# Editing a minibinder against a DUF4390 domain-containing protein

The target is a DUF4390 domain-containing protein from Xanthomonadales.

Target sequence: MPCWRVASTLAMAALLGGCGLGETPERAEILVVRRAASDSLEITQQLRFSEHMRETLDNGIPLRLAYRIDWCDRRRGEGQVIELRYSPLSRDYRMRRLADGEDRRFSRSSALFAALDRVRLPVKGDIPDCGGQISVALDLTSLPTPLRFPAFLEPSQWRLVSPEHAWSAAQP

Starting binder: NSELSEEELEEFKEEFFEQLKEYYKDAAKEFLKFLKESDLSEEEIKEDIEFAKQYLKDKREELFEQFLAQQ

Here is the predicted structure of the unmutated complex.
Amino acid sequence: MPCWRVASTLAMAALLGGCGLGETPERAEILVVRRAASDSLEITQQLRFSEHMRETLDNGIPLRLAYRIDWCDRRRGEGQVIELRYSPLSRDYRMRRLADGEDRRFSRSSALFAALDRVRLPVKGDIPDCGGQISVALDLTSLPTPLRFPAFLEPSQWRLVSPEHAWSAAQP
Amino acid sequence: NSELSEEELEEFKEEFFEQLKEYYKDAAKEFLKFLKESDLSEEEIKEDIEFAKQYLKDKREELFEQFLAQQ
Repeated sequence: MPCWRVASTLAMAALLGGCGLGETPERAEILVVRRAASDSLEITQQLRFSEHMRETLDNGIPLRLAYRIDWCDRRRGEGQVIELRYSPLSRDYRMRRLADGEDRRFSRSSALFAALDRVRLPVKGDIPDCGGQISVALDLTSLPTPLRFPAFLEPSQWRLVSPEHAWSAAQP
Repeated sequence: NSELSEEELEEFKEEFFEQLKEYYKDAAKEFLKFLKESDLSEEEIKEDIEFAKQYLKDKREELFEQFLAQQ
């Protein structure tokens, strides 16, 4: 057996950034959903941003988290977006809810990421007692053109997608 | 290190690129599906496809050079 074929196979696997044994890490999970008010949800979640995502944020490129909400009592769901951004001029991080424009500022990225452990999403209409399903994902359409295709070559660095989380509004 | 002729080196390079094609095939398919399902404009889709073609061309050359450096 030629030695270069074995060495070539191992070297190619290392170059492609994917060990054949490695899997794309779990980067998002919704843990708890509760009704915070008649028209808002509170989401407790774990989000694990990769080094590439953090570098992109630090370079001033916004990252958008898209929430998809499917209600148990109707076919039409709704979407919500939280945008993360670093402002180099003011040297702060910002978390913006696109639905109402709420804007929170943080002096350090660690504070921004800690705040993401629990967020509020305004929703339309009354929240049904039966609840629904919700998921969150990093919105790749919001990335600039030079980053979109490369993200598909490195899903271990760019895939941030939660499983669907079923929930019901617990009795108060 | 034994020296390879230019012809032998080009033959290695072509074989290396054939192996990369299979690796990138699934990513390219997922990317095209993403573009079809997106709300991006036709002009943005065209720009993304053209960028992806050039990116793959440049990336495979970069990976080949890195592969040689590991030998």

Every structure and every effect of an edit described here is a computed prediction, not a measurement.

## Trial 1

The starting binder, our first template, receives F34Y, S38L and Q66I. F34 packs against target L140, T141, R148 and F152, while S38 only grazes target T141 and Q66 grazes target L15.

Predicted affinity falls sharply, and the edits are dropped. The variant has no reliable placement on the target. An added hydroxyl at 34 may be awkward to bury, but the other edits could equally be responsible.

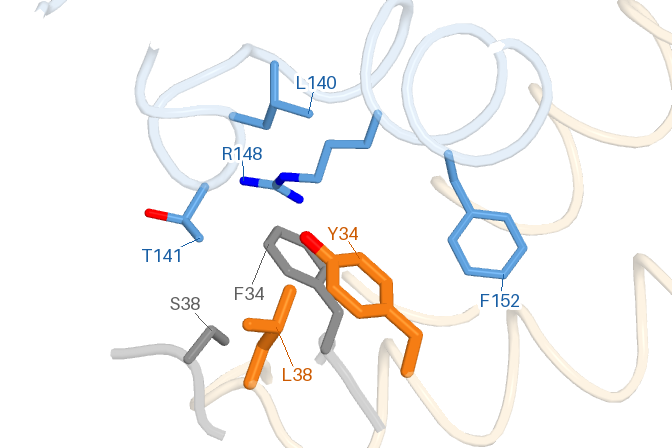
F34Y and S38L near target L140, T141, R148 and F152, with old side chains gray, new ones orange and target residues blue. The close-ups each come from a single predicted structure, whose polar contacts are dashed; the text counts only contacts that most of the models share.

## Trial 2

The edits are F31L, Y55L and L63R. F31, in the binder's first helix, touches target R148, F149 and F152. In its second helix, Y55 touches target F149, P150 and L153, and L63 brushes target L15 and L16.

The variant comes out far behind in the prediction, with no trustworthy pose. Losing the rings around target F149 and putting a charge near target leucines are both plausible causes.

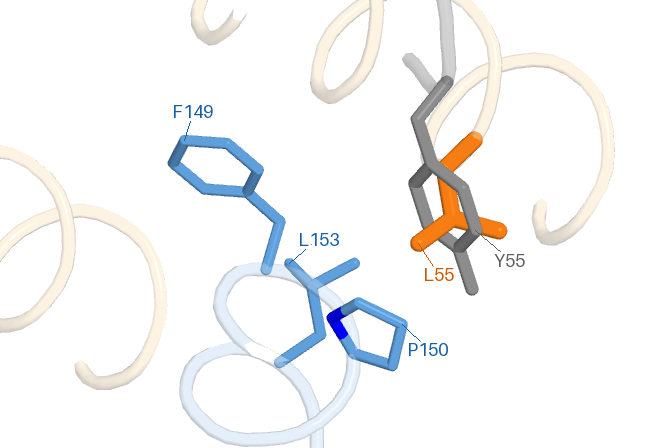
Y55L beside target F149, P150 and L153.

## Trial 3

Y23I, L40W and E44D come next. Y23 rests on target L16. L40, in the loop between the binder's helices, rests on target R148, which E44 just reaches.

The combination is predicted to weaken binding greatly. Its pose is too uncertain to read. Tryptophan might be too bulky for the loop site, though that is a guess.

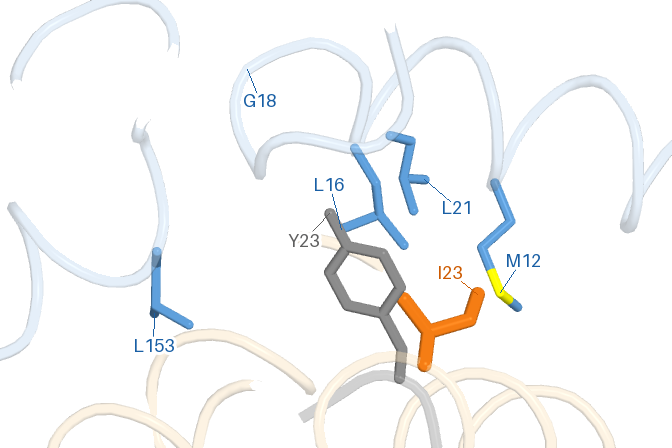
Y23I with target M12, L16, G18, L21 and L153.

## Trial 4

Y24R and F34N both change the first helix. Y24 contacts target L153, and F34 lies against target L140, T141, R148 and F152.

These edits are predicted to be very harmful, and no dependable complex emerges. Each replaces an aromatic ring with a charged or polar group, which probably covers the target's hydrophobic side chains poorly.

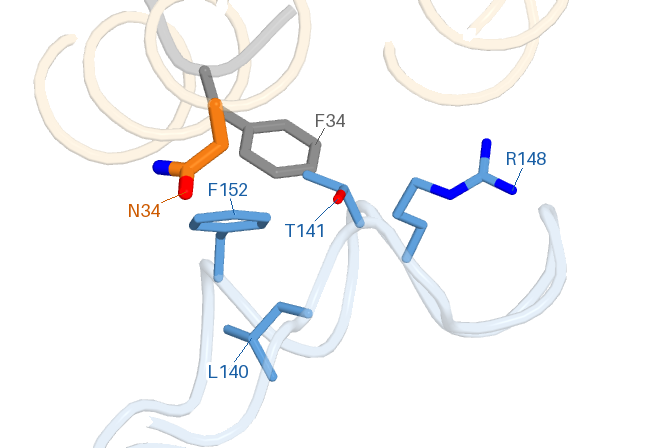
F34N facing target L140, T141, R148 and F152.

## Trial 5

A52G and F67V shrink side chains on the second helix. A52 meets target F149, while F67 meets target S8, A11 and L15.

Predicted affinity drops steeply, leaving the binder's position unresolved. Both edits remove nonpolar surface, and glycine also tends to destabilize helices, so packing or folding could be suffering.

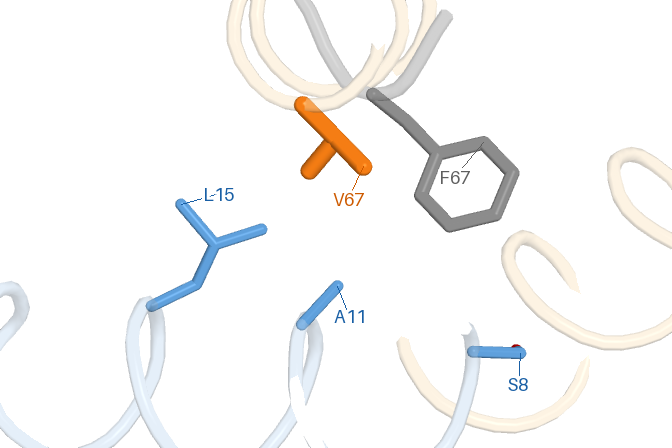
F67V near target S8, A11 and L15.

## Trial 6

This trial pairs Y23E with E44R. Y23 leans on target L16, and E44 sits at the edge of target R148.

The pair is predicted to weaken binding. E23 makes no lasting contact, and R44 brings a positive charge close to the positive target R148. The binder shifts: its A27 reaches target L153, but its F16 and Q19 leave target M12 and its L20 leaves target L16. Repulsion and lost hydrophobic packing may both contribute.

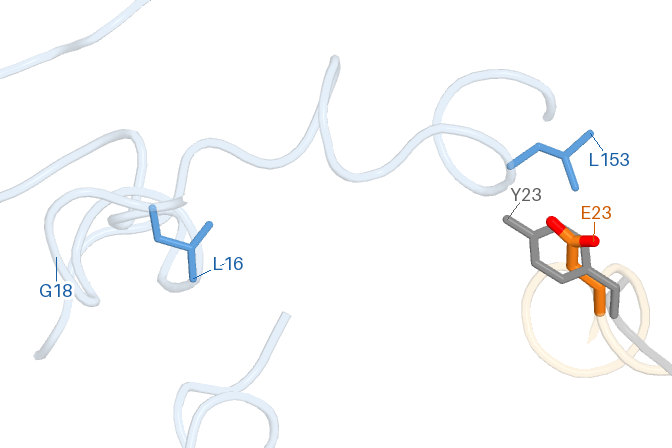
Y23E with target L16, G18 and L153.

## Trial 7

Y24I, F34L and F67G are applied together. Y24 touches target L153, F34 covers the patch around target L140 and F152, and F67 lies on target S8, A11 and L15.

The prediction puts this variant far behind, without a credible pose. Isoleucine and leucine are still hydrophobic, so size or shape may matter too, although stripping the side chain from 67 could account for the result alone.

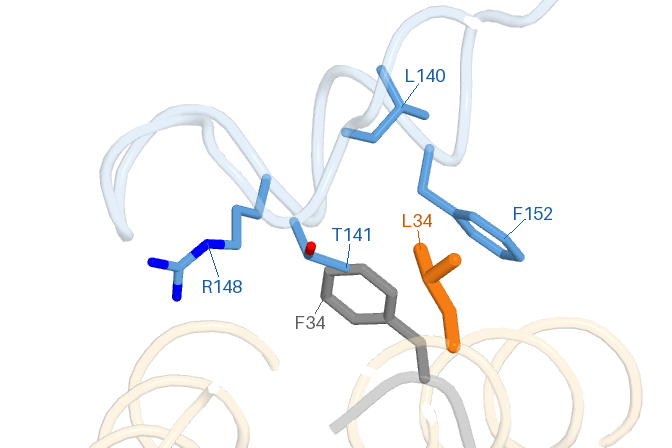
F34L against target L140, T141, R148 and F152.

## Trial 8

The edits are F34Y, Y55W and L56Y. F34 contacts target L140, T141, R148 and F152, Y55 spans target F149, P150 and L153, and L56 adjoins target F149.

Together they are predicted to be severely harmful, so the starting binder remains the template. There is no reliable pose to inspect. Enlarging the neighbors 55 and 56 at once may crowd target F149, and tyrosine at 34 remains a suspect.

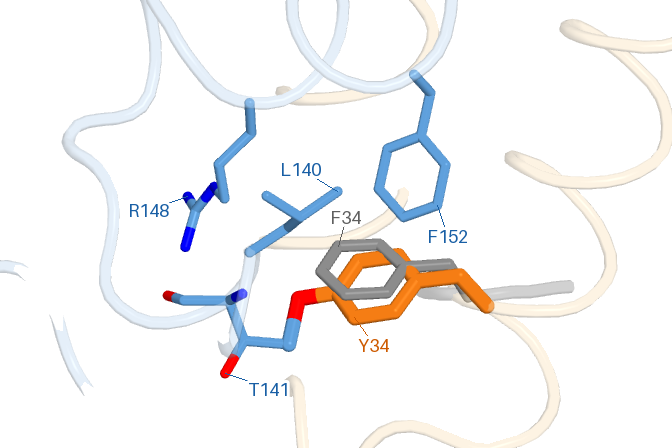
F34Y among target L140, T141, R148 and F152.

## Trial 9

Y23V is combined with L40F. Y23 packs against target L16, and L40 against target R148.

Predicted affinity rises, and this variant becomes the template. V23 keeps the contact with target L16, while F40 touches target T141 as well as R148. Binder Y24 also reaches target L16, and binder E44 forms a salt bridge with target R148.

A phenyl ring may cover the arginine and its neighbor better than leucine does, but neither edit is tested alone. The contacts do not explain why the similar Y23I and L40W fared so differently alongside E44D in trial 3.

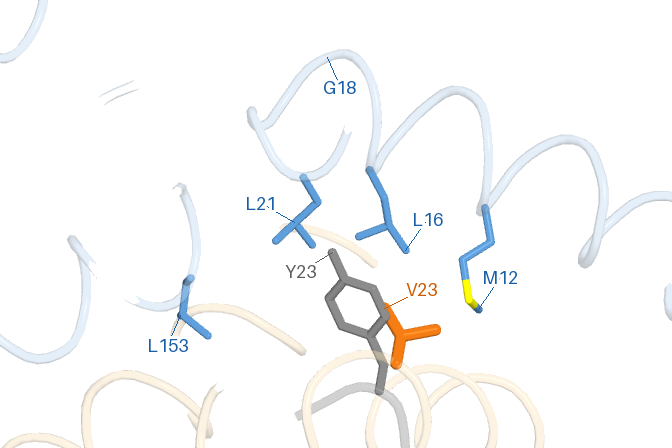
Y23V with target M12, L16, G18, L21 and L153.

## Trial 10

The template now receives F34Y, E44L and D48E. F34 touches target L140, T141 and F152. E44 and D48 both form salt bridges with target R148, and D48 also hydrogen-bonds to target T145.

The set is predicted to weaken binding substantially and is discarded. E48 preserves the aspartate's interactions, but L44 loses contact, and Y34 trades target L140 for R148. Binder Y24 slips off target L16 and L21, and binder E30 off target F152. The lost packing and salt bridge may both matter. Every variant with F34Y has done badly, though always with other edits.

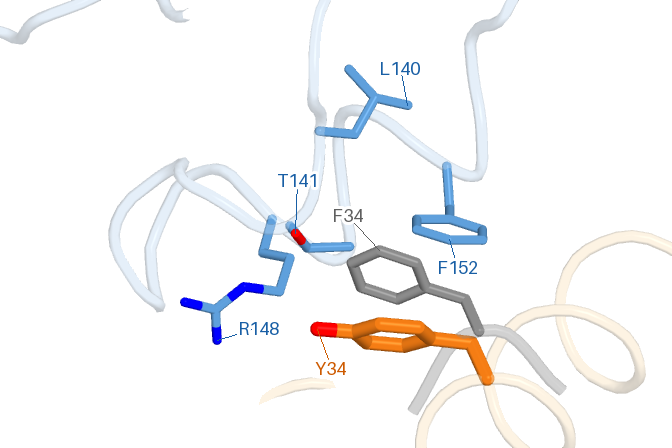
F34Y beside target L140, T141, R148 and F152.

## Trial 11

F51Q and F67D alter the second helix. F51 sits on target T145 and P146, and F67 on target S8, A11 and L15.

Predicted affinity falls. Q51 keeps the same partners, but D67 has no stable contact and the binder moves. Its E47 gains target T145, while its F12, E15 and Q19 lose target W4, R5 and M12, respectively. A carboxylate probably cannot hold this largely nonpolar stretch, although Q51 may share the cost.

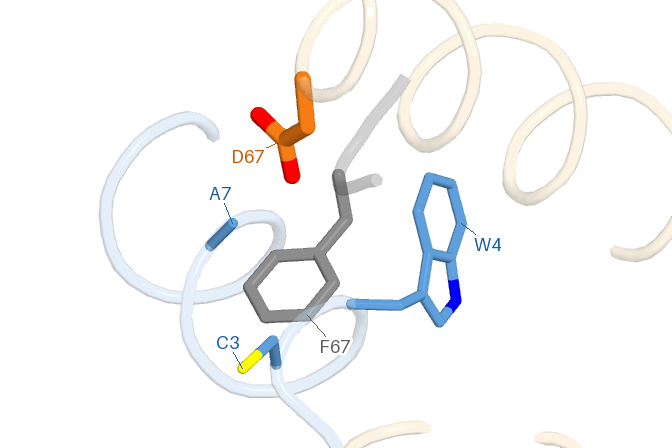
F67D near target C3, W4 and A7, with the old binder overlaid on the new pose.

## Trial 12

The edits are F34W, D39G and L56I. F34 packs against target L140, T141 and F152, and L56 against target F149. D39, in the loop, has no regular partner on the target.

This variant comes out ahead in the prediction and takes over as the template. W34 keeps the old contacts and adds target R148, I56 stays on target F149, and G39 remains clear of the target. Binder Q19, V23 and Y24 gain target W4, M12 and F149, respectively. Binder Y24 loses target L21, and the salt bridges from binder E15 to target R5 and binder E44 to target R148 disappear.

Tryptophan may span this patch as tyrosine did not, reaching target R148 without giving up L140. The other edits could also contribute.

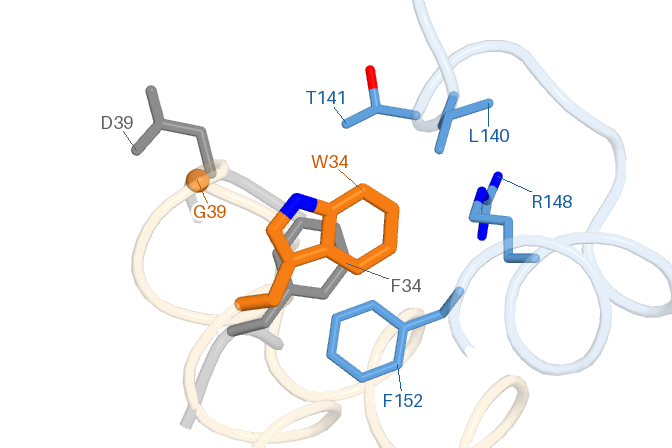
F34W and D39G near target L140, T141, R148 and F152, with the old binder overlaid on the new pose.

## Trial 13

F31E and Y55T involve both helices. F31 lies on target R148, F149 and F152, and Y55 on target F149, P150 and L153.

Predicted affinity plunges, and the complex cannot be placed with confidence. Glutamate could in principle pair with target R148, but it would also face phenylalanines. As in trial 2, removing both rings probably costs central packing.

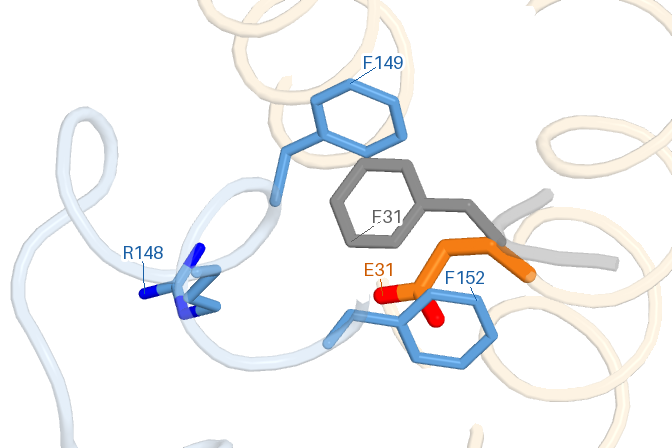
F31E near target R148, F149 and F152, with the variant overlaid on the earlier design's pose.

## Trial 14

Here the edits are F40N, F51Q and Y55W. F40 contacts target T141 and R148, F51 contacts target T145 and P146, and Y55 contacts target F149, P150 and L153.

The combination is predicted to be harmful. Q51 and W55 retain their partners, but N40 only skims target T141 and R148. Binder Q19, Y24 and W34 lose target W4, F149 and R148, respectively. Thinner cover around the arginine is one plausible cause, though the edits cannot be separated.

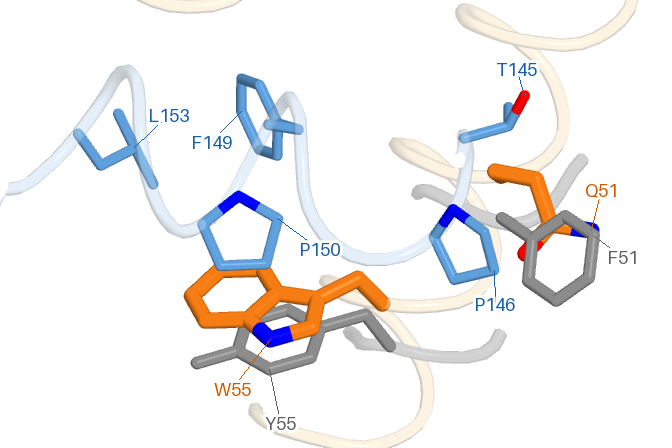
Y55W and F51Q with target T145, P146, F149, P150 and L153.

## Trial 15

N1P, A28L and F51Y are made together. Neither N1, at the binder's tip, nor A28, in its first helix, touches the target consistently. F51 rests on target T145 and P146.

The edits are predicted to strengthen binding, and all are carried forward. L28 now packs on target F149, as does binder A27. Y51 keeps its partners, and P1 stays out of the interface. Binder D48 exchanges its hydrogen bond to target T145 for packing, while binder E15 and Q19 leave target W4. Fuller burial of target F149 is a likely benefit, although no variant isolates A28L.

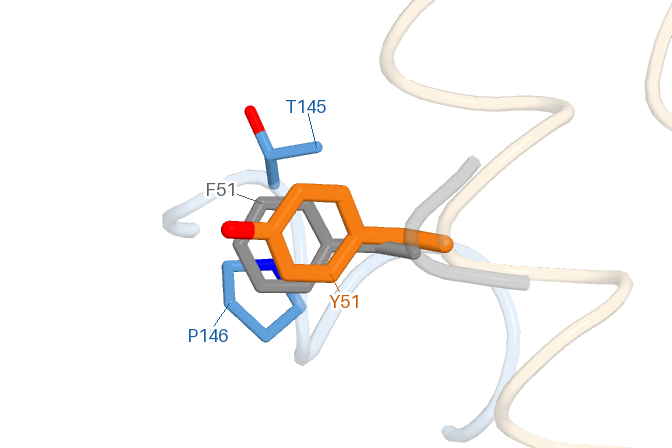
F51Y beside target T145 and P146.

## Trial 16

The edits are A27K, Q66A and F67Y. A27 touches target F149, Q66 brushes target L15, and F67 now packs on target V6, A7 and L15.

They are predicted to be harmless but bring no clear gain, so the template stays. K27 touches target F149 and L153, presumably through its carbon chain. A66 still brushes target L15, and Y67 rests on target A11 and L15. Keeping a ring at 67 may explain the tolerance, since variants with valine, glycine or aspartate there all fell behind in the prediction.

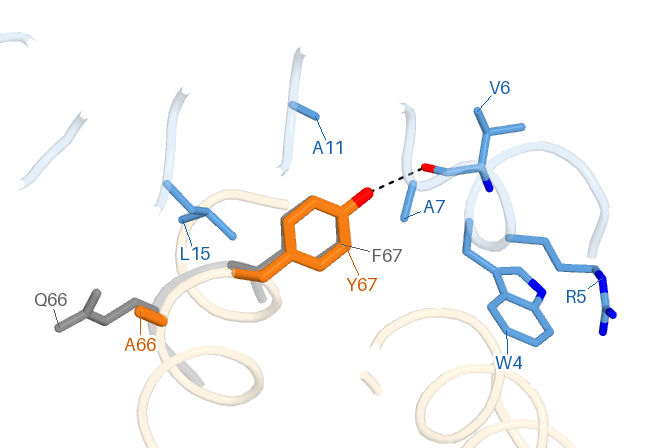
F67Y and Q66A with target W4, R5, V6, A7, A11 and L15.

## The final design

The best design comes from trial 15 and carries N1P, Y23V, A28L, F34W, D39G, L40F, F51Y and L56I. It has a confidently modelled interface and comes out far ahead of the start in the prediction.

Final binder: PSELSEEELEEFKEEFFEQLKEVYKDALKEFLKWLKESGFSEEEIKEDIEYAKQYIKDKREELFEQFLAQQ

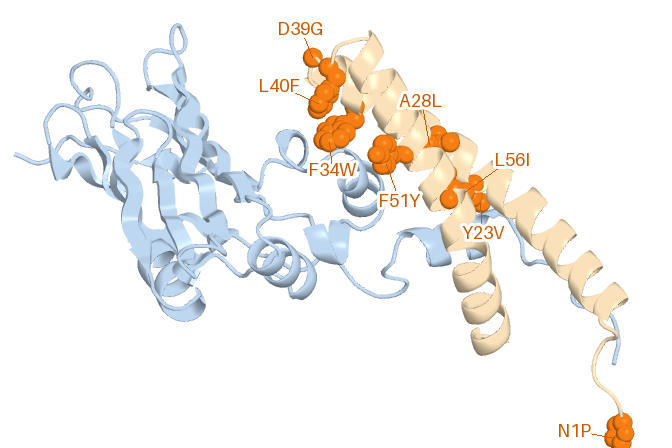
The whole final complex, with the target pale blue, the binder pale orange and side chains that differ from the start as orange spheres.

## What this target wants

The predictions favor broad hydrophobic cover of target F149 and its neighbors, with aromatic rings at binder 24, 31 and 55 and aliphatic side chains at 28, 52 and 56. Around target T141 and R148, they favor binder W34 and F40, with an acid at 48 for the salt bridge. Binder 51 suits an aromatic ring over target T145 and P146.

On the target's N-terminal segment, the favored arrangement is also mostly nonpolar. Binder F12 and F16 cover target V6, binder L20 and V23 cover target M12 and L16, and a ring at binder 67 lies on target L15.

The predictions disfavor replacing the rings at binder 31, 34, 40, 51, 55 and 67 with smaller or polar side chains. They also argue against tyrosine at 34, an acid at 23 and a positive charge at 44. Because every trial combines edits, these preferences are firmer as a pattern than at any single position.